Student: What is the target, and where does the binder sit on it?

Tutor: It is an RNase H type-1 domain-containing protein from Bacillus. The binder, a nanobody, lies along a strand and against neighbouring helices and loops. All structures and outcomes here are computed predictions, untested by experiment.

Student: This is the target sequence: MKYKMNWLYKTKHGLQTELITDYMSMEEALQFAVDFEKTGRVKELVFYDEMGAEWTLKEMKKLSKQVEEDPQEIRIYFDGGYDIETKEAGLGICVYYKKGKKVYRVRRNAYIEGIYDNNEAEYAALLYGMDVVEELGIKYESVTLYGDSQVVLQQLAGQWPCYDEHLNHYLDQIEQKAKQMKLKLVCEPVTRKQNKEAHQLATQALEGTPIDSHKEVTE

This is the starting nanobody: DVQLVESGGGLVQPGGSLRLSCAASGFTLSDYSMGWFRQAPGKEREFIGTIEAYTGTKWYAVSEKGRFTISRDNSKNTLYLQMNSLRPEDTAVYYCARLITYIGESSADYWGQGTLVTVSS

The two are predicted to dock like this:
Amino acid sequence: MKYKMNWLYKTKHGLQTELITDYMSMEEALQFAVDFEKTGRVKELVFYDEMGAEWTLKEMKKLSKQVEEDPQEIRIYFDGGYDIETKEAGLGICVYYKKGKKVYRVRRNAYIEGIYDNNEAEYAALLYGMDVVEELGIKYESVTLYGDSQVVLQQLAGQWPCYDEHLNHYLDQIEQKAKQMKLKLVCEPVTRKQNKEAHQLATQALEGTPIDSHKEVTE
Amino acid sequence: DVQLVESGGGLVQPGGSLRLSCAASGFTLSDYSMGWFRQAPGKEREFIGTIEAYTGTKWYAVSEKGRFTISRDNSKNTLYLQMNSLRPEDTAVYYCARLITYIGESSADYWGQGTLVTVSS
Repeated sequence: MKYKMNWLYKTKHGLQTELITDYMSMEEALQFAVDFEKTGRVKELVFYDEMGAEWTLKEMKKLSKQVEEDPQEIRIYFDGGYDIETKEAGLGICVYYKKGKKVYRVRRNAYIEGIYDNNEAEYAALLYGMDVVEELGIKYESVTLYGDSQVVLQQLAGQWPCYDEHLNHYLDQIEQKAKQMKLKLVCEPVTRKQNKEAHQLATQALEGTPIDSHKEVTE
Repeated sequence: DVQLVESGGGLVQPGGSLRLSCAASGFTLSDYSMGWFRQAPGKEREFIGTIEAYTGTKWYAVSEKGRFTISRDNSKNTLYLQMNSLRPEDTAVYYCARLITYIGESSADYWGQGTLVTVSS
């Protein structure tokens, strides 16, 4: 969306005239507005978008802040660690997102019991990651899913059938959450090395070490 | 009308055990995922665990691993939380909730009124 400005310019002696800019980006328009205000010659400054709507400088600043605060570039790393002897699984997830120029990471783990295979553990880990995305208030975004389970990613992408009713229940829940949040899910296979942090979180869950952190990180 | 009524709270010594009950009415308990949550004074409500309607799979917070067990008795339409090896840090109001999805506080559509558990010498 581009904007132009209508500047009601006032001289020292009270003469007034209207100055109209070209259309430009929101960022450029706000930079010019700062410059204009510094002259002390602004009687009125109005912004117009390409659809003809009027905006005040205060409204433009608020809109700019709101856009910068929306989470973007959402990435979920997930791993489920199944213990066949106990029929328990540890669930590890890392969620990365950007707000403006800052990158954030959520790290969490949980455990489940009463399950029967590793694919269920992997699906449960992904569903847990989707819950974190929901908790963050993320909507209308693409979310990239990074996992080392070809079965889960291919079944979620619709490339492989899922005949197990038990696993389909997890698949349905993941799809329902994505639909409710208006998310587009993008599946990206990774190696175990590339998924090491999610794997470690799953292992820590089985060992009884709780992890729950949310902080700014550097790429 | 959907109602959830927790009971079984009280004063217990450190190291002790307690079983909480959540009597459900107005719906069939086994048709819904059900969860236990707690809120200590001055803290946010925290997740304890869930039992899933379809799978019967039990999800737990890692911090409570090995100490708490969720179960249900469908003939009594009642959810349970068995708490063992209790610590003063477990002092809180305990809530049961009915969940629209499998996990997460945001998926709860009905909450009980809570039952107080106090762990003290």

Numbering each chain sequentially, without an antibody scheme, what touches what?

Tutor: Binder K58 and Y60 form backbone hydrogen bonds with target E113 and Y111, respectively. In CDR2, T57 meets target I112, and W59 meets target L91, I112 and A124. Framework V62 rests near target A110 and P210, while K65 makes a salt bridge with target E88. In CDR3, Y102 and I103 lean on the target's helices.

Student: Where does Y102→T stand relative to the starting design?

Tutor: Ahead in predicted binding, so it becomes the current lead. The tyrosine lies against target L127, Y170 and Q173. Threonine gives up that packing but hydrogen-bonds to Q173 through both backbone and side chain. The smaller residue may let the loop settle where its backbone can reach the glutamine.

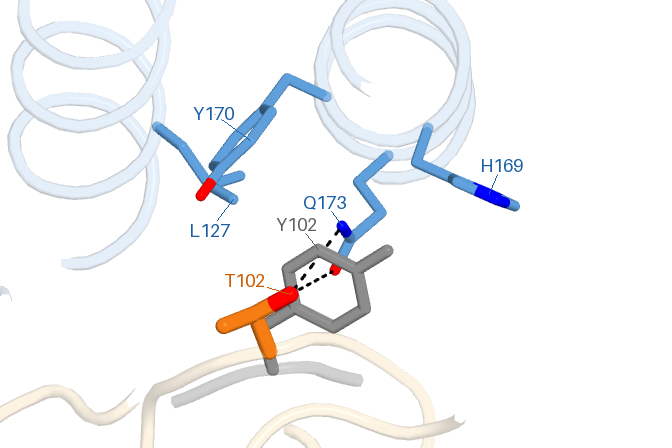
Y102→T, with the old side chain gray, the new one orange, and target L127, H169, Y170 and Q173 blue. These views use one predicted model apiece and draw its polar contacts as dashes; the text counts only contacts that most of the models share.

Student: Does E52→I/T55→N/T57→F/T101→Y make the current lead stickier?

Tutor: No, it is predicted to be far less sticky, with no reliable bound arrangement. In the lead, CDR2's E52 and T55 only graze the target, T57 touches target I112, and CDR3's T101 hydrogen-bonds to target K177. With all four changed together, none can be singled out.

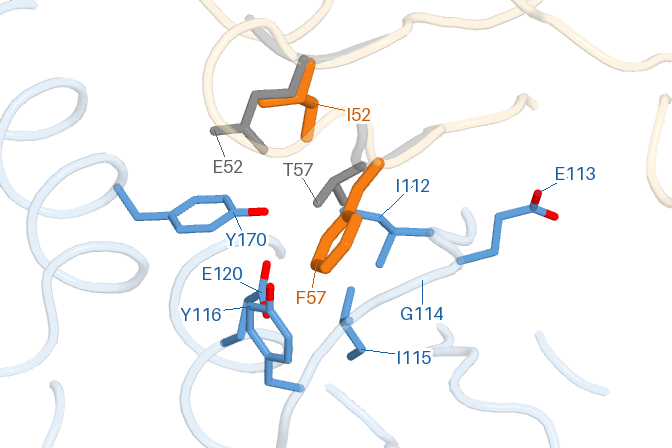
T57→F and E52→I, with target I112, I115, E120 and Y170.

Student: Is S106→R, in CDR3, an improvement?

Tutor: No, its predicted binding is on par, so S106 stays. Serine hydrogen-bonds to target E134, whereas arginine lies along E134 and E135 and bonds to their backbone. A positive charge looks suited to this acidic patch, but it brings no evident gain.

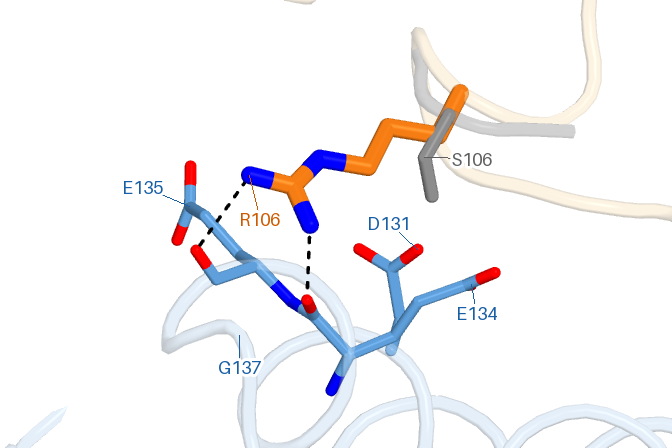
S106→R, with target D131, E134 and E135.

Student: Up, down or flat: how does K58→E/T101→G/T102→Q/S106→N affect binding?

Tutor: Sharply down in the prediction, which cannot place the binder with confidence. In the lead, these positions hydrogen-bond to target E113, K177, Q173 and E134, respectively. Glutamate beside E113 could be repelled, and glycine could loosen CDR3, but this design separates neither effect.

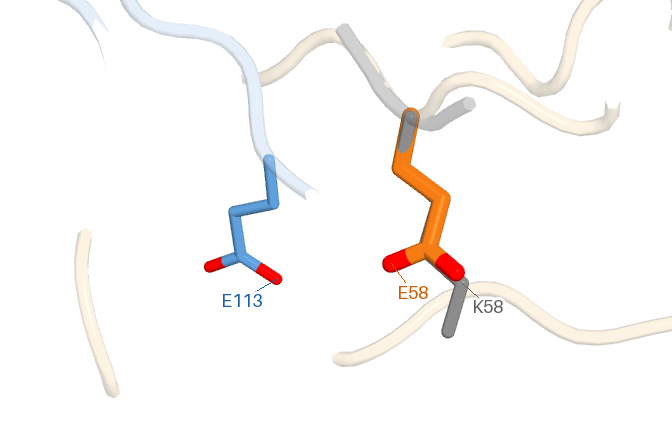
K58→E, with target E113.

Student: Where does I103→Y stand against the current lead?

Tutor: Behind it in modelled binding. Both side chains rest on target Y128 and D131. Binder K65 gains a hydrogen bond to the backbone of target L206, while binder S106 loses its hold on target E134. Perhaps the larger ring shifts CDR3 without finding new partners.

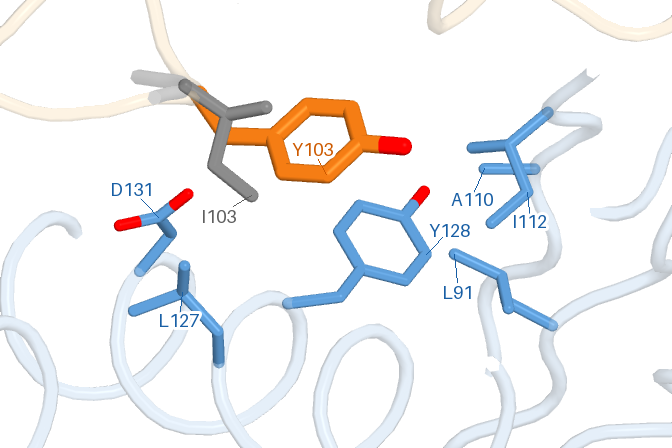
I103→Y, with target L127, Y128 and D131.

Student: Does T101→W make the binder stickier?

Tutor: No, it is expected to be about equally sticky, and it is not kept. Tryptophan trades the hydrogen bond to target K177 for packing across Q173, Q176 and K177. Binder E52 gains a bond to target Y170, and binder W59 exchanges target L127 for Y128. The gains and losses may cancel.

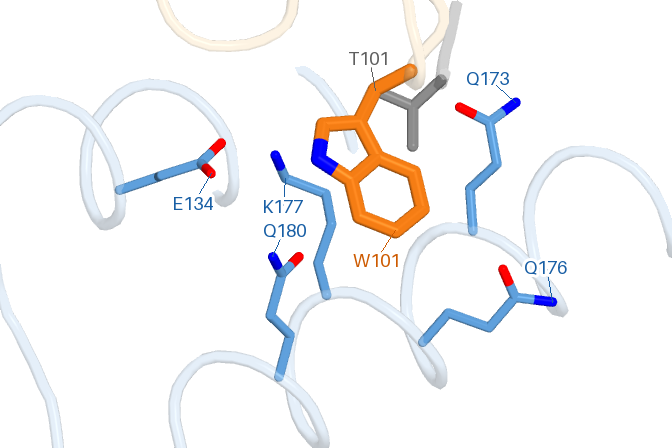
T101→W, with target Q173, Q176 and K177.

Student: Is T57→F/T101→G/T102→Y/G104→L an improvement?

Tutor: No, it is a predicted step backward. F57 spreads over target I112, G114, I115, Y116, E120 and Y170, and L104 in CDR3 reaches target D131. However, CDR3 loses its hydrogen bonds to target K177, Q173 and E134. The extra hydrophobic contact apparently fails to repay those losses, though no single substitution can be blamed.

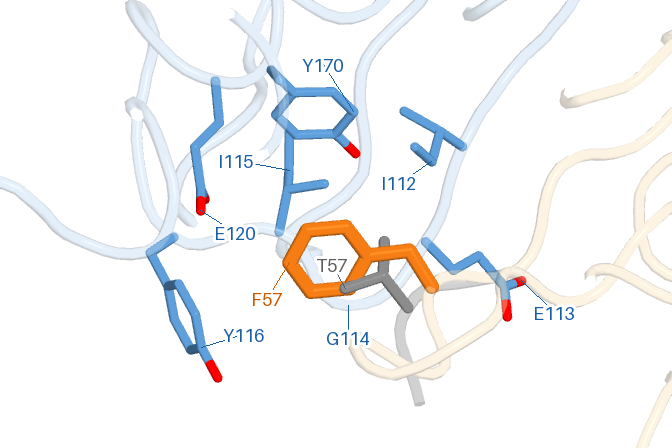
T57→F, with target I112, I115, Y116, E120 and Y170.

Student: Does W59→N send binding up, down or flat?

Tutor: Far down, as computed, leaving no dependable pose. In the lead, tryptophan nestles among target L91, I112, A124, L127 and Y170. A small polar amide probably cannot cover that largely hydrophobic surface as the broad indole ring does.

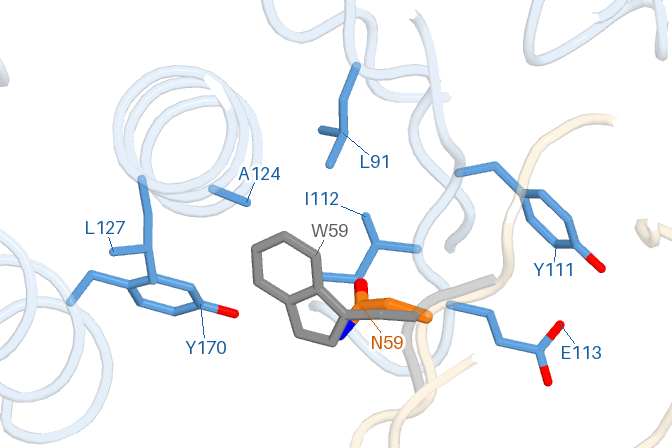
W59→N laid onto the earlier design's pose, with target L91, I112, A124, L127 and Y170.

Student: How does T57→W/W59→F/T102→Q/G104→K compare with the current lead?

Tutor: It falls far behind in predicted binding. W57 packs widely and hydrogen-bonds to target E120, and K104 touches target D131. But F59 retains only target L91 and I112, Q102 scarcely reaches target Q173, and binder T101 lets go of target K177. The smaller ring at 59 and the lost CDR3 bonds are both plausible causes.

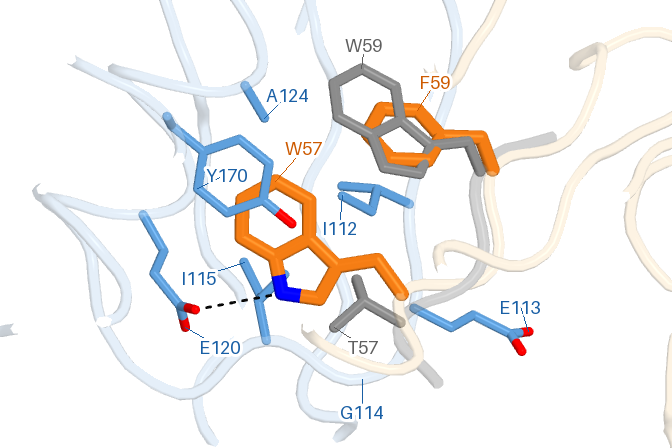
T57→W and W59→F, with target I112, I115, E120, A124 and Y170.

Student: Is the binder stickier with W59→Q?

Tutor: No, much less sticky by prediction, and its placement is uncertain. Glutamine is longer than asparagine, yet it does not replace tryptophan against target L91, I112 and A124 either. This suggests the patch needs a broad nonpolar face more than extra reach.

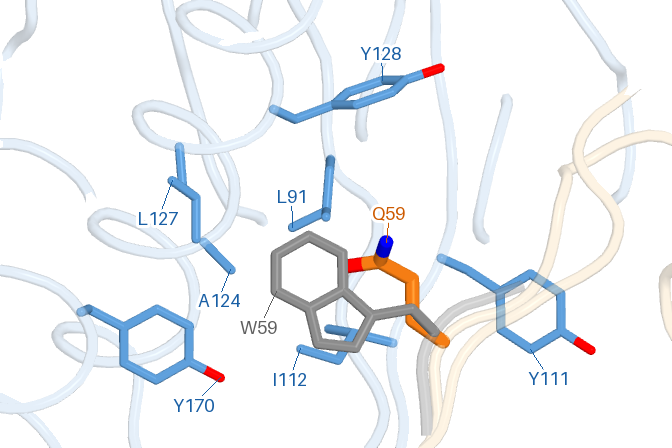
W59→Q superimposed on the earlier design's pose, with target L91, I112, A124 and Y170.

Student: Does W59→K/T101→I/G104→N/S106→Y improve on the current lead?

Tutor: No, it is a large predicted step backward, with no convincing complex. The side chains that bond to target K177 and E134 are replaced, and a charge takes tryptophan's hydrophobic seat. Given the single substitutions at 59, losing that ring could be enough, although the CDR3 changes may contribute.

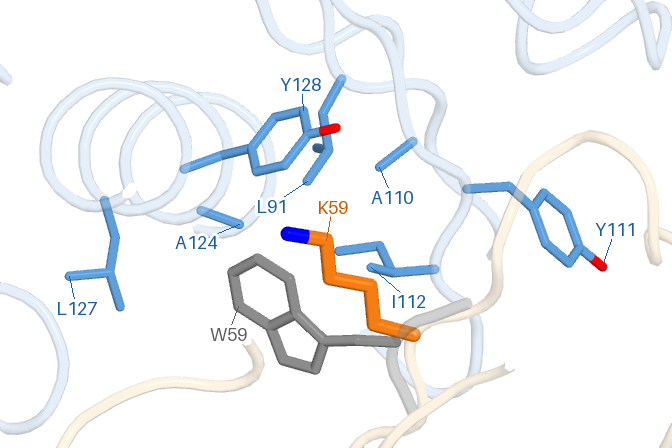
W59→K, with target L91, I112, A124 and L127.

Student: Up, down or flat for T102→V?

Tutor: Flat in predicted binding, so T102 stays. Valine has threonine's branched shape without the hydroxyl. It loses the side-chain hydrogen bond to target Q173, keeps the backbone one, and rests against target L127 and Q173. The hydroxyl therefore seems dispensable, perhaps because packing compensates.

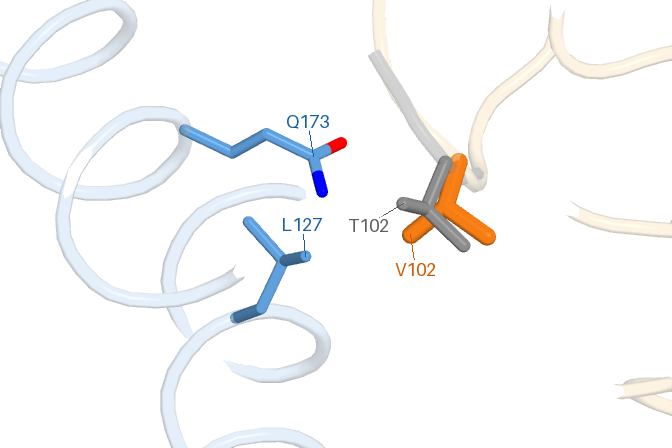
T102→V, with target L127 and Q173.

Student: Where does T101→P stand relative to the current lead?

Tutor: Far behind in computed binding. Proline touches target Q173 in place of bonding to K177. Binder T102 also loses its backbone bond to Q173, and binder W59 and S106 lose packing on target L127 and E134. Since tryptophan is tolerated here without the K177 bond, the likelier problem is proline's constrained backbone distorting CDR3.

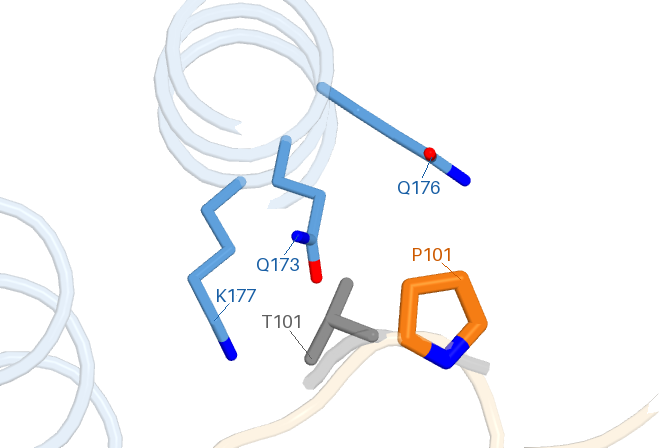
T101→P, with target Q173, Q176 and K177.

Student: Does T57→Y make the binder stickier?

Tutor: Yes, it is predicted to be stickier, and it joins T102 in the current lead. Where threonine touches target I112, tyrosine lies against G114, I115 and E120 and hydrogen-bonds to E120. Its ring plausibly suits the loop while its hydroxyl suits the carboxylate. Binder E52 also gains a bond to target Y170, though binder K58 loses packing on target E113 and binder T101 its bond to target K177.

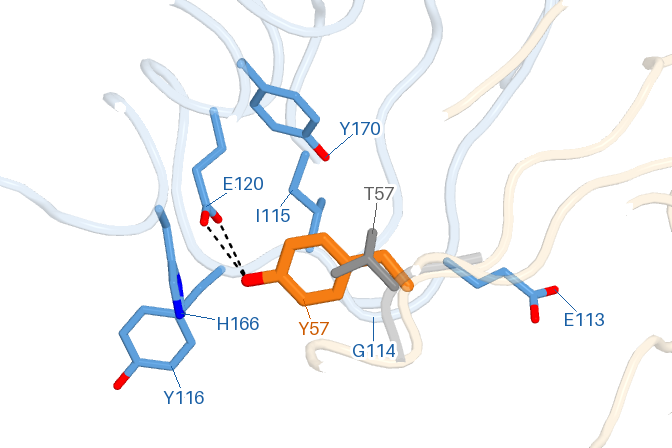
T57→Y, with target G114, I115, E120 and Y170.

Student: Is K58→S an improvement on that?

Tutor: No, predicted binding takes a large step backward. The backbone bond with target E113 survives, and the only contact lost is between binder W59 and target Y170. The contacts do not explain so large a drop.

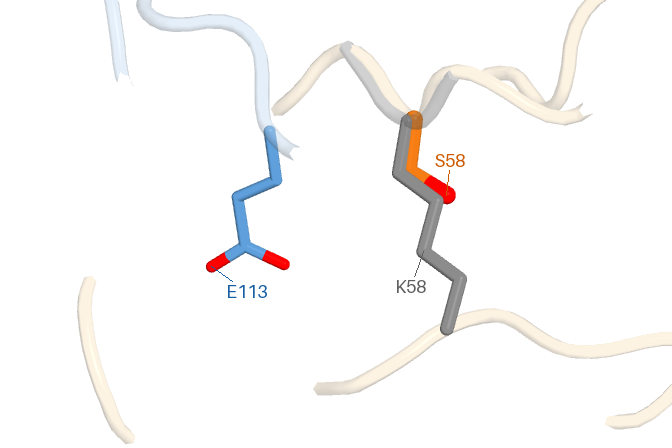
K58→S, with target E113.

Student: Is binding up, down or flat with Y57→F/W59→A/G104→E/S106→L?

Tutor: Steeply down in the prediction, with no trustworthy pose. Phenylalanine lacks the hydroxyl that bonds to target E120, alanine removes the ring at 59, glutamate brings negative charge near target D131, and leucine replaces the serine beside target E134. Losing W59 is the strongest suspect, but it is not isolated here.

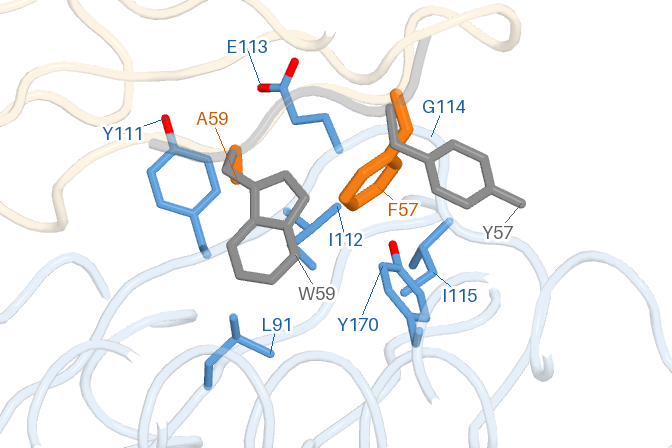
Y57→F and W59→A laid onto the earlier design's pose, with target L91, I112, I115 and Y170.

Student: Where does L29→F/Y57→N/L99→M/T102→Y stand against the current lead?

Tutor: Ahead in predicted binding, so it takes over as the lead. N57 gives up the ring's packing but hydrogen-bonds to target E120 and Y170. Y102 loses the backbone bond to target Q173, yet still hydrogen-bonds to it and lies against it and L127. Binder T101 gains a bond to target D131, binder T55 meets target H169, and binder S106 leaves target E134.

F29 in CDR1 and M99 in CDR3, like the leucines they replace, make no lasting target contact, though they might reshape the loops. That could be why tyrosine at 102 is accommodated here after trailing threonine earlier, but the credit belongs to the whole combination.

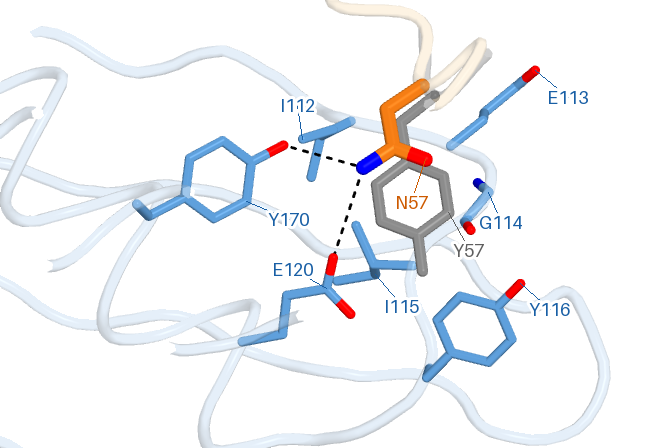
Y57→N, with target I115, E120 and Y170.

Student: Which design is best overall?

Tutor: That one, with predicted binding far better than the start. Its net substitutions are L29→F/T57→N/L99→M, since position 102 returns to tyrosine.

Its sequence is: DVQLVESGGGLVQPGGSLRLSCAASGFTFSDYSMGWFRQAPGKEREFIGTIEAYTGNKWYAVSEKGRFTISRDNSKNTLYLQMNSLRPEDTAVYYCARMITYIGESSADYWGQGTLVTVSS

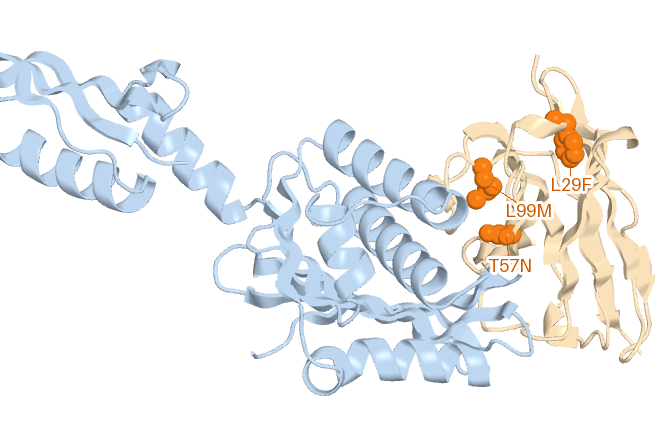
The whole final complex, with the target pale blue, the binder pale orange, and side chains that differ from the start as orange spheres.

Student: So what does this target want from a binder?

Tutor: The predictions favor tryptophan at binder position 59, covering target L91, I112, A124 and Y170. On either side, K58 and Y60 pair their backbones with the target strand, and lysine is much preferred to serine at 58. Framework V62 and K65 keep their packing and salt bridge in the best design, although neither is varied.

At binder 57, they favor a side chain that can hydrogen-bond to target E120: tyrosine as a single substitution, or asparagine within the best combination. At binder 102, they favor a hydrogen bond to target Q173, from threonine, valine's backbone or, in that same combination, tyrosine. Isoleucine is preferred to tyrosine at binder 103, against target Y128.

They show no gain from tryptophan at 101 or arginine at 106. They argue against proline at 101, against small or polar replacements for W59, and against adding bulk at 57 while giving up CDR3's hydrogen bonds.